The target is a YecA family protein from an unclassified Novosphingobium.

Target sequence, possibly one domain of the protein: MSWISYQEWQREDPQNRPGISLADGYLAGAAVSLQVRTDDVWIAEILGVEVTNDGAPDELAGPRRELMSRLAEARSSLTTGQNTYVPTLDASADGEFDLSGWASGFLEATGSDLDMWLYHLAGSPECTLLGLLGTHAVGPMGDAGKAHIAAHEKRQDLEMLQARSWEFVPGLLQVLYDRKVELGDLGA

Starting nanobody, numbered sequentially along the chain: QVQLVESGGGLVQPGGSLRLSCAASGSNSFGLEMGWYRQAPGKQRELVAHIFIFDFTNYADSVKGRFTISRDNAKNTVYLQMNSLKPEDTAVYYCNEGGLFLSSSGGGRFEFYDSWGQGTQVTVSS

Structure prediction before any mutation:
């Protein structure tokens, strides 16, 4: 699996084209989403284009192929059930992993699923993990989450929990995927 | 461990209002998501309202429009404002917090807990 063509495309307009971590999070969201969408729709949203019957323009053929391949890889990892998904993360300035891109992409893809997930997962560990993931997202949701964490000054391990949040991503995705299958069986 | 203390329950006439409070304390509390559940005699415990870290909220259909969950992050306290109370709302109301910490064993794995309060009685008498 390669990001080479996607990164070349993204670097031509980095202000308007999602970085690889955001794109990967978005694709992971597509893999677990309760929404009924074709892969072409998910991919077109990342590329900022309309879905057409023509396939991709020549300059998008490489990026599109790579995104399709990554989505297929994410689904394969979840279907095997062996926690083999590995998120594509940015490196932070201090050499740690930066989950902000991935989390932002994931929540963007799955925003319409959140009501259903929170209803079904209330009181479970997965609900708490979704909350912690959300604290990394860029924008008002992430700002509110960071403010909430800052208000809990007595909990000395909280910054460590946030910094290591990327470690729970494969397990969280697996639970959401399993719920997707379970809900599909109930509501087929 | 997280300790949850509910208060604000009592006896009220139909159509009346109550405000429940749940204060969370303890070394592992950070309140990313908290909820209210209720259990009437002879029934299973059911979700009433849930609040997520971003003030995103969910309600049971039976209480939508009448109950409002909110929180004070500085106090790590969640509230349930109950308006237009009905006899069917009579139950013991429990506060819940889902939480997590990093275990020192096994290389610092994520460990999960949920905490429940002792409950506070709400009685809506006809």
């Amino acid at each position: 699996m390669s990001w080479i063509s996607y990164q070349e495309w993204q670097r031509e307009d980095p202000q308007n084209r999602p970085g690889i971590s955001l794109a990967d999070g978005y694709l992971a969201g597509a893999a677990v989403s309760l929404q009924v969408r074709t892969d072409d729709v998910w991919i077109a949203e990342i590329l900022g284009v309309e879905v057409t019957n023509d396939g991709a323009p020549d300059e998008l053929a490489g990026p599109r192929r790579e995104l399709m391949s990554r989505l297929a890889e994410a689904r394969s990892s979840l279907t095997t059930g062996q926690n083999t998904y590995v998120p594509t993360l940015d490196a932070s300035a201090d050499g740690e992993f930066d989950l902000s891109g991935w989390a932002s992409g994931f929540l963007e893809a799955t925003g319409s699923d959140l009501d259903m997930w929170l209803y079904h997962l209330a009181g479970s560990p997965e609900c708490t993990l979704l909350g912690l993931l959300g604290t990394h997202a860029v924008g008002p949701m992430g700002d509110a989450g960071k403010a909430h964490i800052a208000a809990h000054e007595k909990r000395q391990d909280l910054e460590m929990l946030q910094a290591r949040s990327w470690e729970f991503v494969p397990g969280l995705l697996q639970v959401l995927y399993d719920r997707k299958v379970e809900l599909g069986d109930l509501g087929a | 461990q997280v300790q949850l203390v509910e208060s604000g329950g009592g006896l009220v006439q139909p159509g009346g209002s109550l405000r429940l409070s749940c204060a969370a304390s303890g070394s592992n509390s950070f309140g990313l998501e908290m909820g209210w559940y209720r259990q009437a005699p002879g029934k299973q415990r059911e979700l009433v309202a849930h609040i997520f870290i971003f003030d995103f909220t969910n309600y049971a259909d039976s209480v939508k429009g009448r109950f409002t969950i909110s929180r004070d992050n500085a106090k790590n306290t969640v509230y349930l404002q109950m308006n237009s109370l009905k006899p069917e709302d009579t139950a013991v109301y429990y506060c819940n917090e889902g939480g997590l910490f990093l275990s020192s064993s096994g290389g610092g794995r994520f460990e999960f807990y949920d905490s429940w309060g002792q409950g506070t009685q709400v009685t809506v008498s006809s």

Every structure and binding outcome here comes from computation, not experiment.

The first candidate changes binder asparagine 28 to isoleucine in CDR1 and phenylalanine 54 to glutamate in CDR2. Asn28 makes a backbone hydrogen bond with the target's Arg155, while Phe54 rests on its Gly134, Met141 and Gly145. Predicted binding is about the same, and the starting design remains the baseline. The nanobody adopts a different pose, with Ile28 against target Gly123 and Glu54 grazing Phe168, so the result says little about the original site.

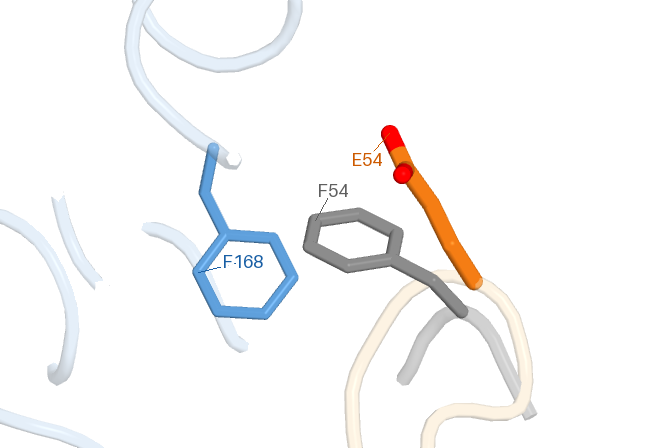
Phenylalanine 54 to glutamate near target Phe168, with the old binder overlaid on the new pose (old side chain gray, new orange, target blue). Throughout, dashed lines are the polar contacts of just the one model drawn; the description keeps to bonds found in a majority of the models.

The next candidate changes serine 27 to asparagine in CDR1, plus phenylalanine 101 to leucine and glycine 108 to alanine in CDR3. Ser27 brushes target Arg155, Phe101 brushes Arg155, Asp157 and Leu161, and the Gly108 backbone hydrogen-bonds to Arg164. This is a far poorer predicted binder, and no reliable pose emerges. Glycine may permit a loop shape that alanine resists, though the three substitutions cannot be separated.

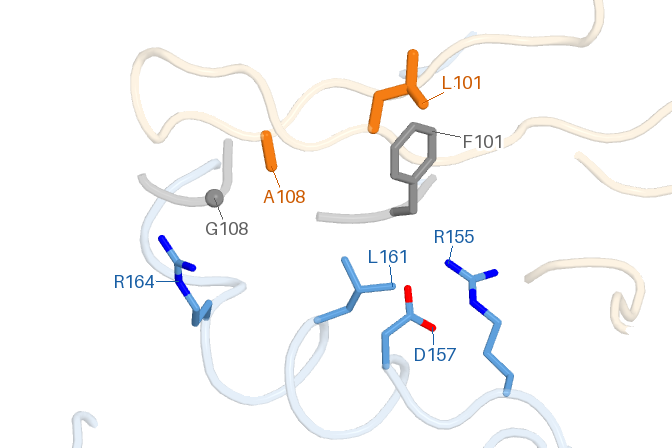
Glycine 108 to alanine and phenylalanine 101 to leucine, laid onto the baseline pose beside target Arg155, Asp157, Leu161 and Arg164.

Serine 27 to glycine is then combined with phenylalanine 52 to histidine and phenylalanine 54 to lysine, both in CDR2. Ser27 lies at the edge of target Arg155; Phe52 covers Leu118, Cys127 and Leu130, and Phe54 covers Gly134, Met141 and Gly145. The set is predicted to destabilize the complex severely. Its placement is uncertain, plausibly because two polar side chains now face largely nonpolar surface.

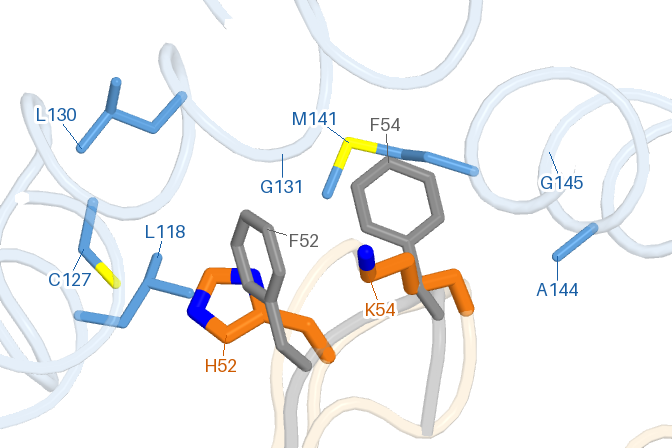
Phenylalanine 54 to lysine and phenylalanine 52 to histidine, with target Leu118, Cys127, Leu130 and Met141.

Another candidate pairs leucine 32 to tryptophan in CDR1 with phenylalanine 54 to serine. Leu32 sits against target Thr128, Gly131 and Leu132, and Phe54 against Gly134, Met141 and Gly145. Predicted binding is stronger, and both substitutions enter the baseline. Trp32 keeps target Thr128 and Leu132 and reaches Leu158, while Ser54 retains only Met141. Framework Arg71 now meets target His148, although hydrogen bonds from binder Gly31 and Tyr37 disappear. Added bulk at one position and less at the other may let the nanobody settle more snugly.

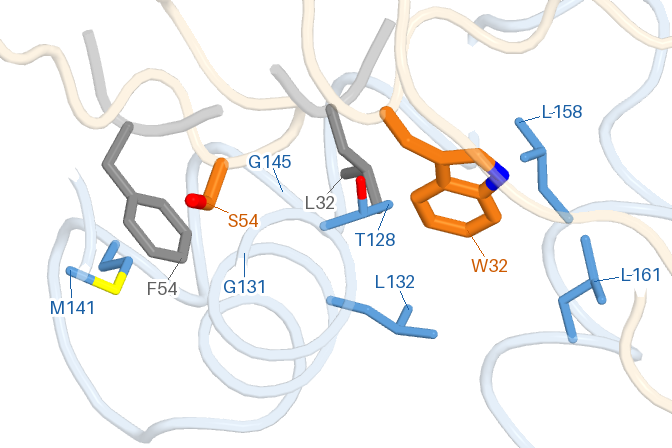
Leucine 32 to tryptophan and phenylalanine 54 to serine, with target Thr128, Leu132, Met141 and Leu158.

On this baseline come serine 29 to phenylalanine in CDR1, serine 54 to phenylalanine and leucine 102 to alanine in CDR3. Ser29 skims target His152, Ser54 touches Met141, and Leu102 lies across Met160, Leu161 and Arg164. The candidate is a much poorer predicted binder. Phe54 regains its old partners and Phe29 makes only glancing contact, but Ala102 holds just target Leu161. Binder Trp32, Asn58 and Arg71 also lose contacts, suggesting that the restored ring cannot offset looser packing elsewhere.

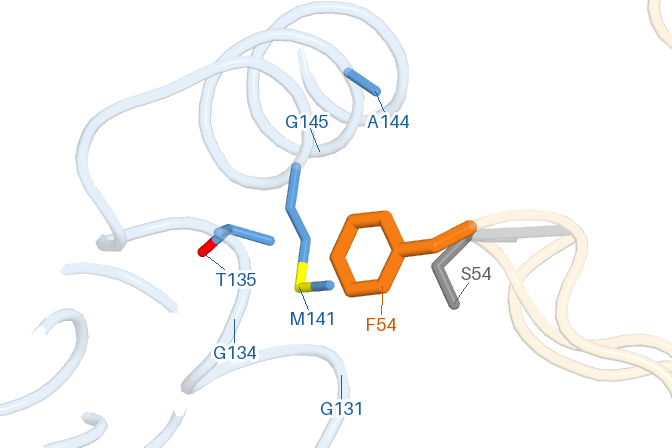
Serine 54 to phenylalanine near target Gly134, Met141 and Gly145, with the old binder overlaid on the new pose.

Next are serine 27 to tyrosine, phenylalanine 101 to isoleucine and glycine 108 to glutamine. Ser27 and Phe101 lightly touch target Lys154 and Leu161, respectively, and Gly108 makes its backbone bond to Arg164. Predicted binding is far weaker. Tyr27 finds no consistent partner, Ile101 stays peripheral, and Gln108 merely grazes target Met160 and Arg164, without the hydrogen bond. Binder Leu100 and Phe112 trade contacts as well, which points to a shifted CDR3.

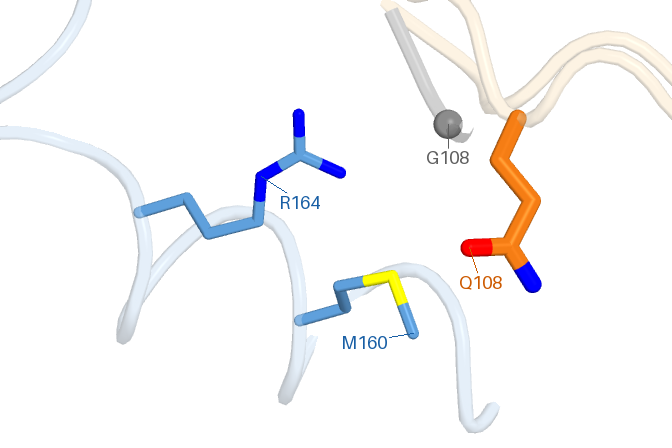
Glycine 108 to glutamine, with target Met160 and Arg164.

The following candidate changes phenylalanine 30 to leucine in CDR1 and glycine 108 to arginine. Phe30 leans on target His152 and Leu158, while Gly108 bonds to Arg164. The pair is predicted to destabilize the complex greatly. Leu30 only brushes target His148 and Arg155, and binder Phe112 moves from target Leu129 to Ser124. Arg108 keeps the backbone bond, so the cost may lie in thinner CDR1 packing, loop strain or a positive charge beside the target's arginine.

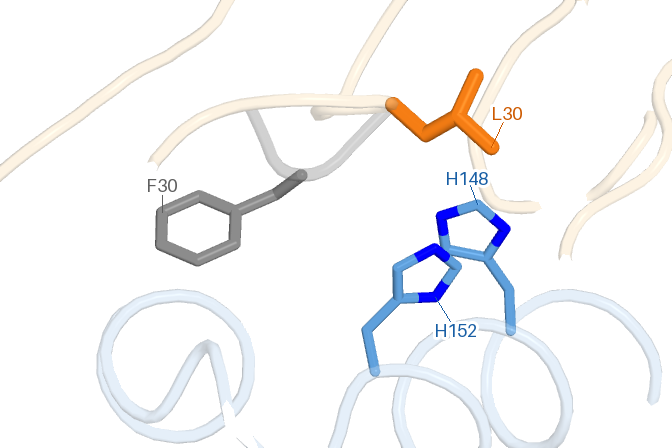
Phenylalanine 30 to leucine near target His148 and His152, with the old binder overlaid on the new pose.

Glycine 26 to alanine in CDR1 comes with phenylalanine 56 to lysine in CDR2. Gly26 hardly reaches target Lys154, whereas Phe56 nestles among Leu114, Asp115, Leu118 and Met141. The result is a far poorer predicted binder, with no dependable pose. Lysine could in principle pair with target Asp115, but it probably cannot replace a ring among leucines and methionine.

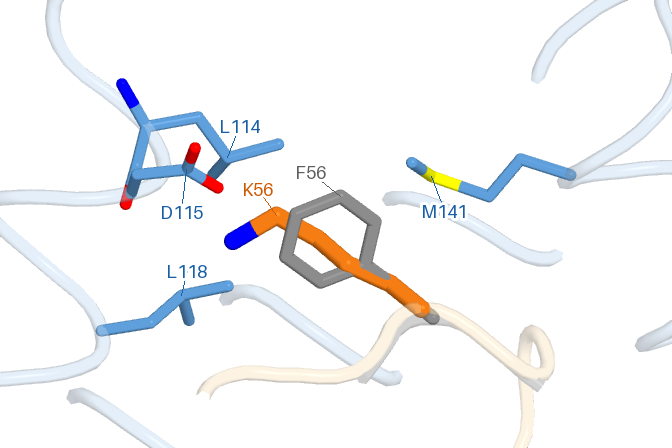
Phenylalanine 56 to lysine, laid onto the baseline pose beside target Leu114, Asp115, Leu118 and Met141.

Two CDR3 neighbors change together, phenylalanine 101 to methionine and leucine 102 to phenylalanine. Phe101 skims target Leu161, and Leu102 contacts Met160, Leu161 and Arg164. Predicted binding is weaker. Met101 grazes target Arg155 and Asp157, Phe102 keeps only Met160, and the bond from binder Gly108 to target Arg164 is lost. A flat ring may fit this stretch of helix less well than branched leucine.

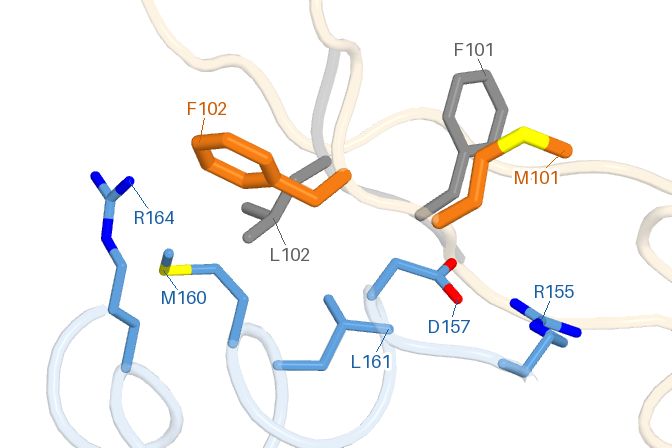
Leucine 102 to phenylalanine and phenylalanine 101 to methionine, with target Arg155, Asp157, Met160, Leu161 and Arg164.

Phenylalanine 56 to proline is tried with glycine 98 to asparagine in CDR3. Phe56 occupies the target patch of Leu114, Asp115, Leu118 and Met141, and Gly98 just reaches Thr128. These substitutions are predicted to destabilize the complex sharply, and the model cannot place the nanobody with confidence. Proline removes the aromatic ring and constrains the backbone, making it the likelier cause.

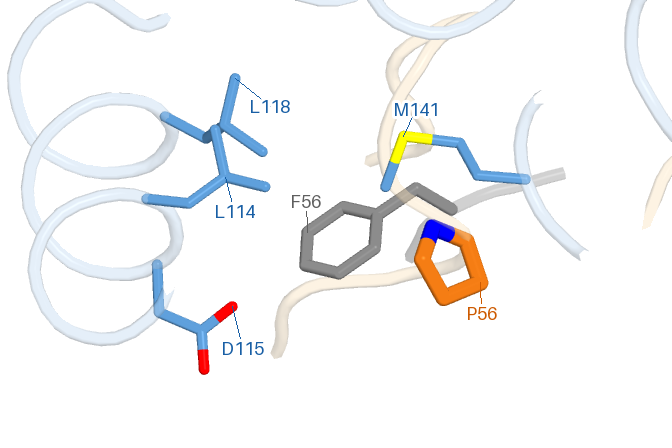
Phenylalanine 56 to proline, laid onto the baseline pose beside target Leu114, Asp115, Leu118 and Met141.

Glycine 98 to asparagine appears again, now with aspartate 114 to asparagine, also in CDR3. The old residues make faint contact with target Thr128 and Gly123, respectively. This candidate is a better predicted binder and becomes the baseline. Asn98 settles against target Gly123, and Asn114 hydrogen-bonds to that residue's backbone. Unlike aspartate, asparagine can donate a side-chain hydrogen bond, which may suit this target loop. Binder Trp32 also gains target Ile149, while binder Arg71 leaves His148. The result strengthens the case against proline in the previous candidate.

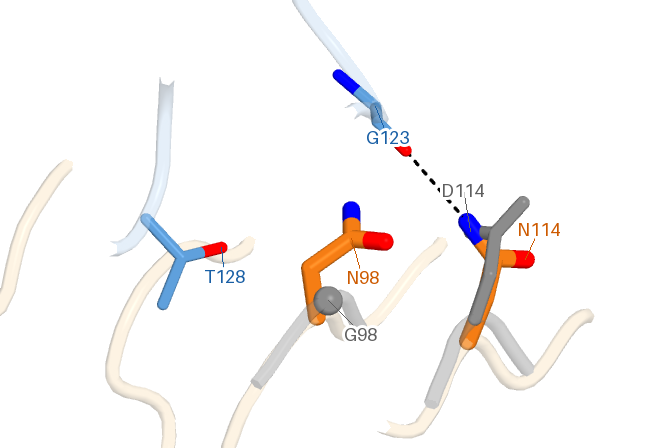
Glycine 98 to asparagine and aspartate 114 to asparagine, with target Gly123 and Thr128.

In CDR2, serine 54 to leucine accompanies phenylalanine 56 to aspartate. Ser54 touches target Met141, and Phe56 contacts Leu114, Leu118 and Met141. Predicted binding is much weaker, and no convincing pose forms. Aspartate brings a negative charge to a hydrophobic patch next to target Asp115, a likely mismatch, although Leu54 may contribute.

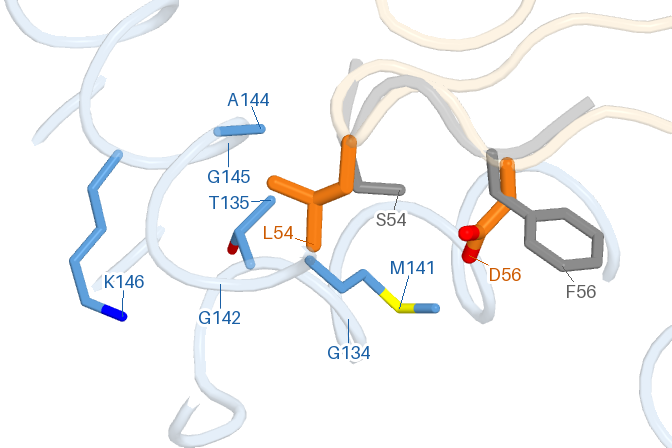
Serine 54 to leucine and phenylalanine 56 to aspartate, laid onto the baseline pose near target Gly134, Met141, Ala144 and Gly145.

One candidate spans all three loops, with phenylalanine 30 to isoleucine, asparagine 58 to valine and phenylalanine 112 to methionine. Phe30 contacts target His148, Ile149, His152 and Leu158; Asn58 hydrogen-bonds to the Asp115 backbone; and Phe112 covers Pro125 and Leu129. It is a far poorer predicted binder. Ile30 stays engaged and adds a backbone bond to target His148. Val58 meets target Leu118 and Tyr119 but cannot make the side-chain hydrogen bond, and Met112 exchanges Leu129 for Ser124. These losses may outweigh the new contacts.

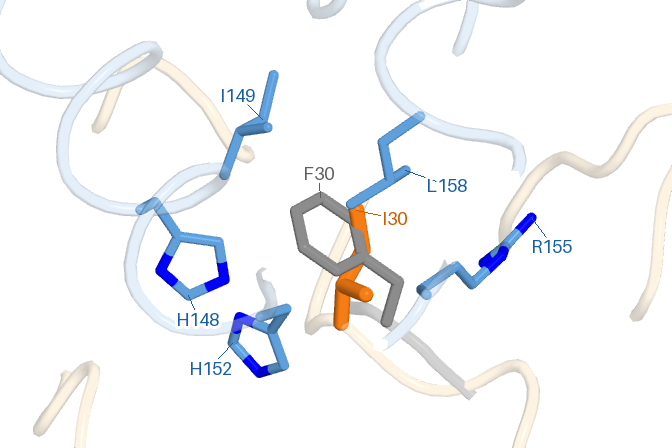
Phenylalanine 30 to isoleucine, with target His148, Ile149, His152, Arg155 and Leu158.

Aspartate 55 to serine in CDR2 is paired with asparagine 98 to serine. Asp55 rests on target Ala144, and Asn98 on Gly123. The pair is predicted to destabilize the complex. Ser98 still meets target Gly123, but Ser55 almost loses Ala144, and binder Ser54 leaves target Met141. Binder Trp32 also loses target Ile149. A looser CDR2 may be responsible, despite new contacts from binder Phe30 and Leu100.

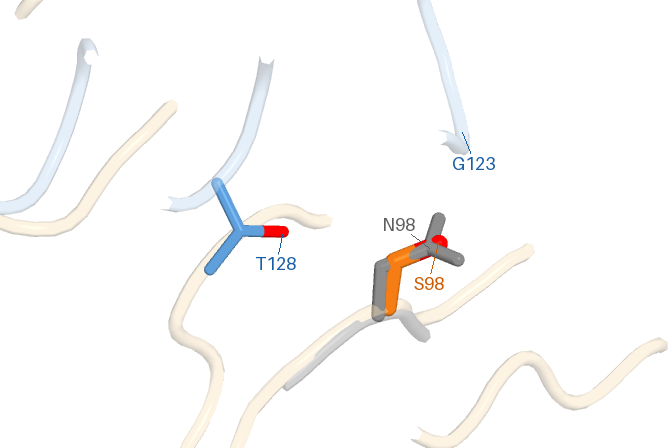
Asparagine 98 to serine, with target Gly123 and Thr128.

The next substitutions are phenylalanine 30 to methionine, tryptophan 32 to leucine and, in CDR2, isoleucine 53 to aspartate. Phe30 contacts target His148, Ile149, His152 and Leu158, and Trp32 contacts Thr128, Leu132, Ile149 and Leu158. Ile53 lies against target His148 and makes a backbone bond with it. Predicted binding is stronger, and all three are kept. Met30 bonds to target His148 through its backbone and reaches Asp157 and Leu158, Leu32 sits on Thr128 and Leu161, and Asp53 stays against His148. Binder Ser27 and Glu33 gain hydrogen bonds to target Lys154 and Thr128, while binder Asn28, Glu33 and Asn98 each give up a contact. Less bulky side chains may let CDR1 reseat, but the contacts single out no cause.

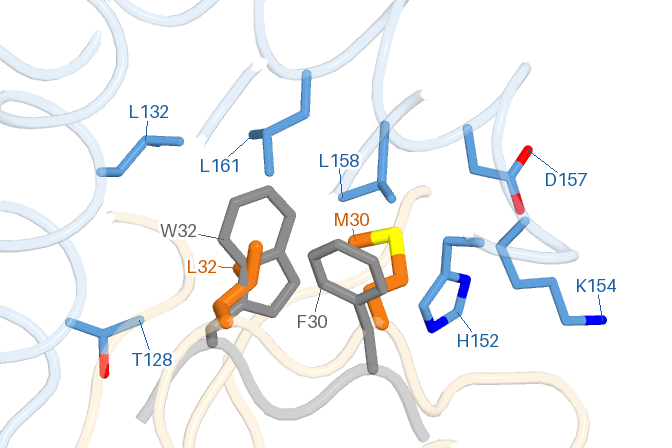
Phenylalanine 30 to methionine and tryptophan 32 to leucine, with target Thr128, His152, Asp157, Leu158 and Leu161.

This candidate is the best overall, a far better predicted binder than the start, with a confidently modelled interface. It carries Met30, Asp53, Ser54, Asn98 and Asn114, and position 32 is back to leucine.

Final sequence: QVQLVESGGGLVQPGGSLRLSCAASGSNSMGLEMGWYRQAPGKQRELVAHIFDSDFTNYADSVKGRFTISRDNAKNTVYLQMNSLKPEDTAVYYCNENGLFLSSSGGGRFEFYNSWGQGTQVTVSS

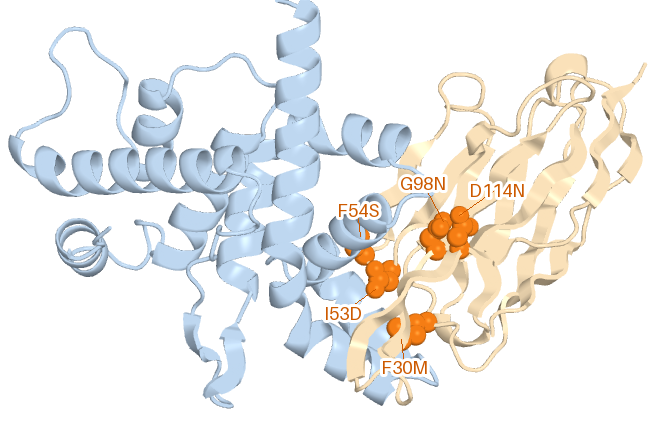
The final complex, with the target pale blue, the binder pale orange and side chains that differ from the start as orange spheres.

The predictions favor hydrophobic anchors on this target's helices. Binder Phe56 covers target Leu114, Leu118 and Met141, and Phe52 covers Leu118, Cys127 and Gly131. In CDR3, Phe112 meets target Pro125 and Leu129, while Leu100 and the untested Phe110 gather around Leu161. Binder position 32 accepts leucine or tryptophan, and methionine at 30 appears in the best design.

Around these anchors, the predictions favor modest polar side chains: binder Asp53 at target His148, Ser54 at Met141, Asp55 at Ala144, and asparagines at 98 and 114, introduced beside Gly123. Hydrogen bonds link binder Glu33 to target Thr128, Asn58 to Asp115, Asn73 to His148 and Gly108 to Arg164.

The changes to avoid are charge or proline at binder position 56, any replacement of Gly108, and, more tentatively, leucine or isoleucine at 30 and alanine or phenylalanine at 102. Because every candidate combines substitutions, these preferences remain inferences about predicted binding.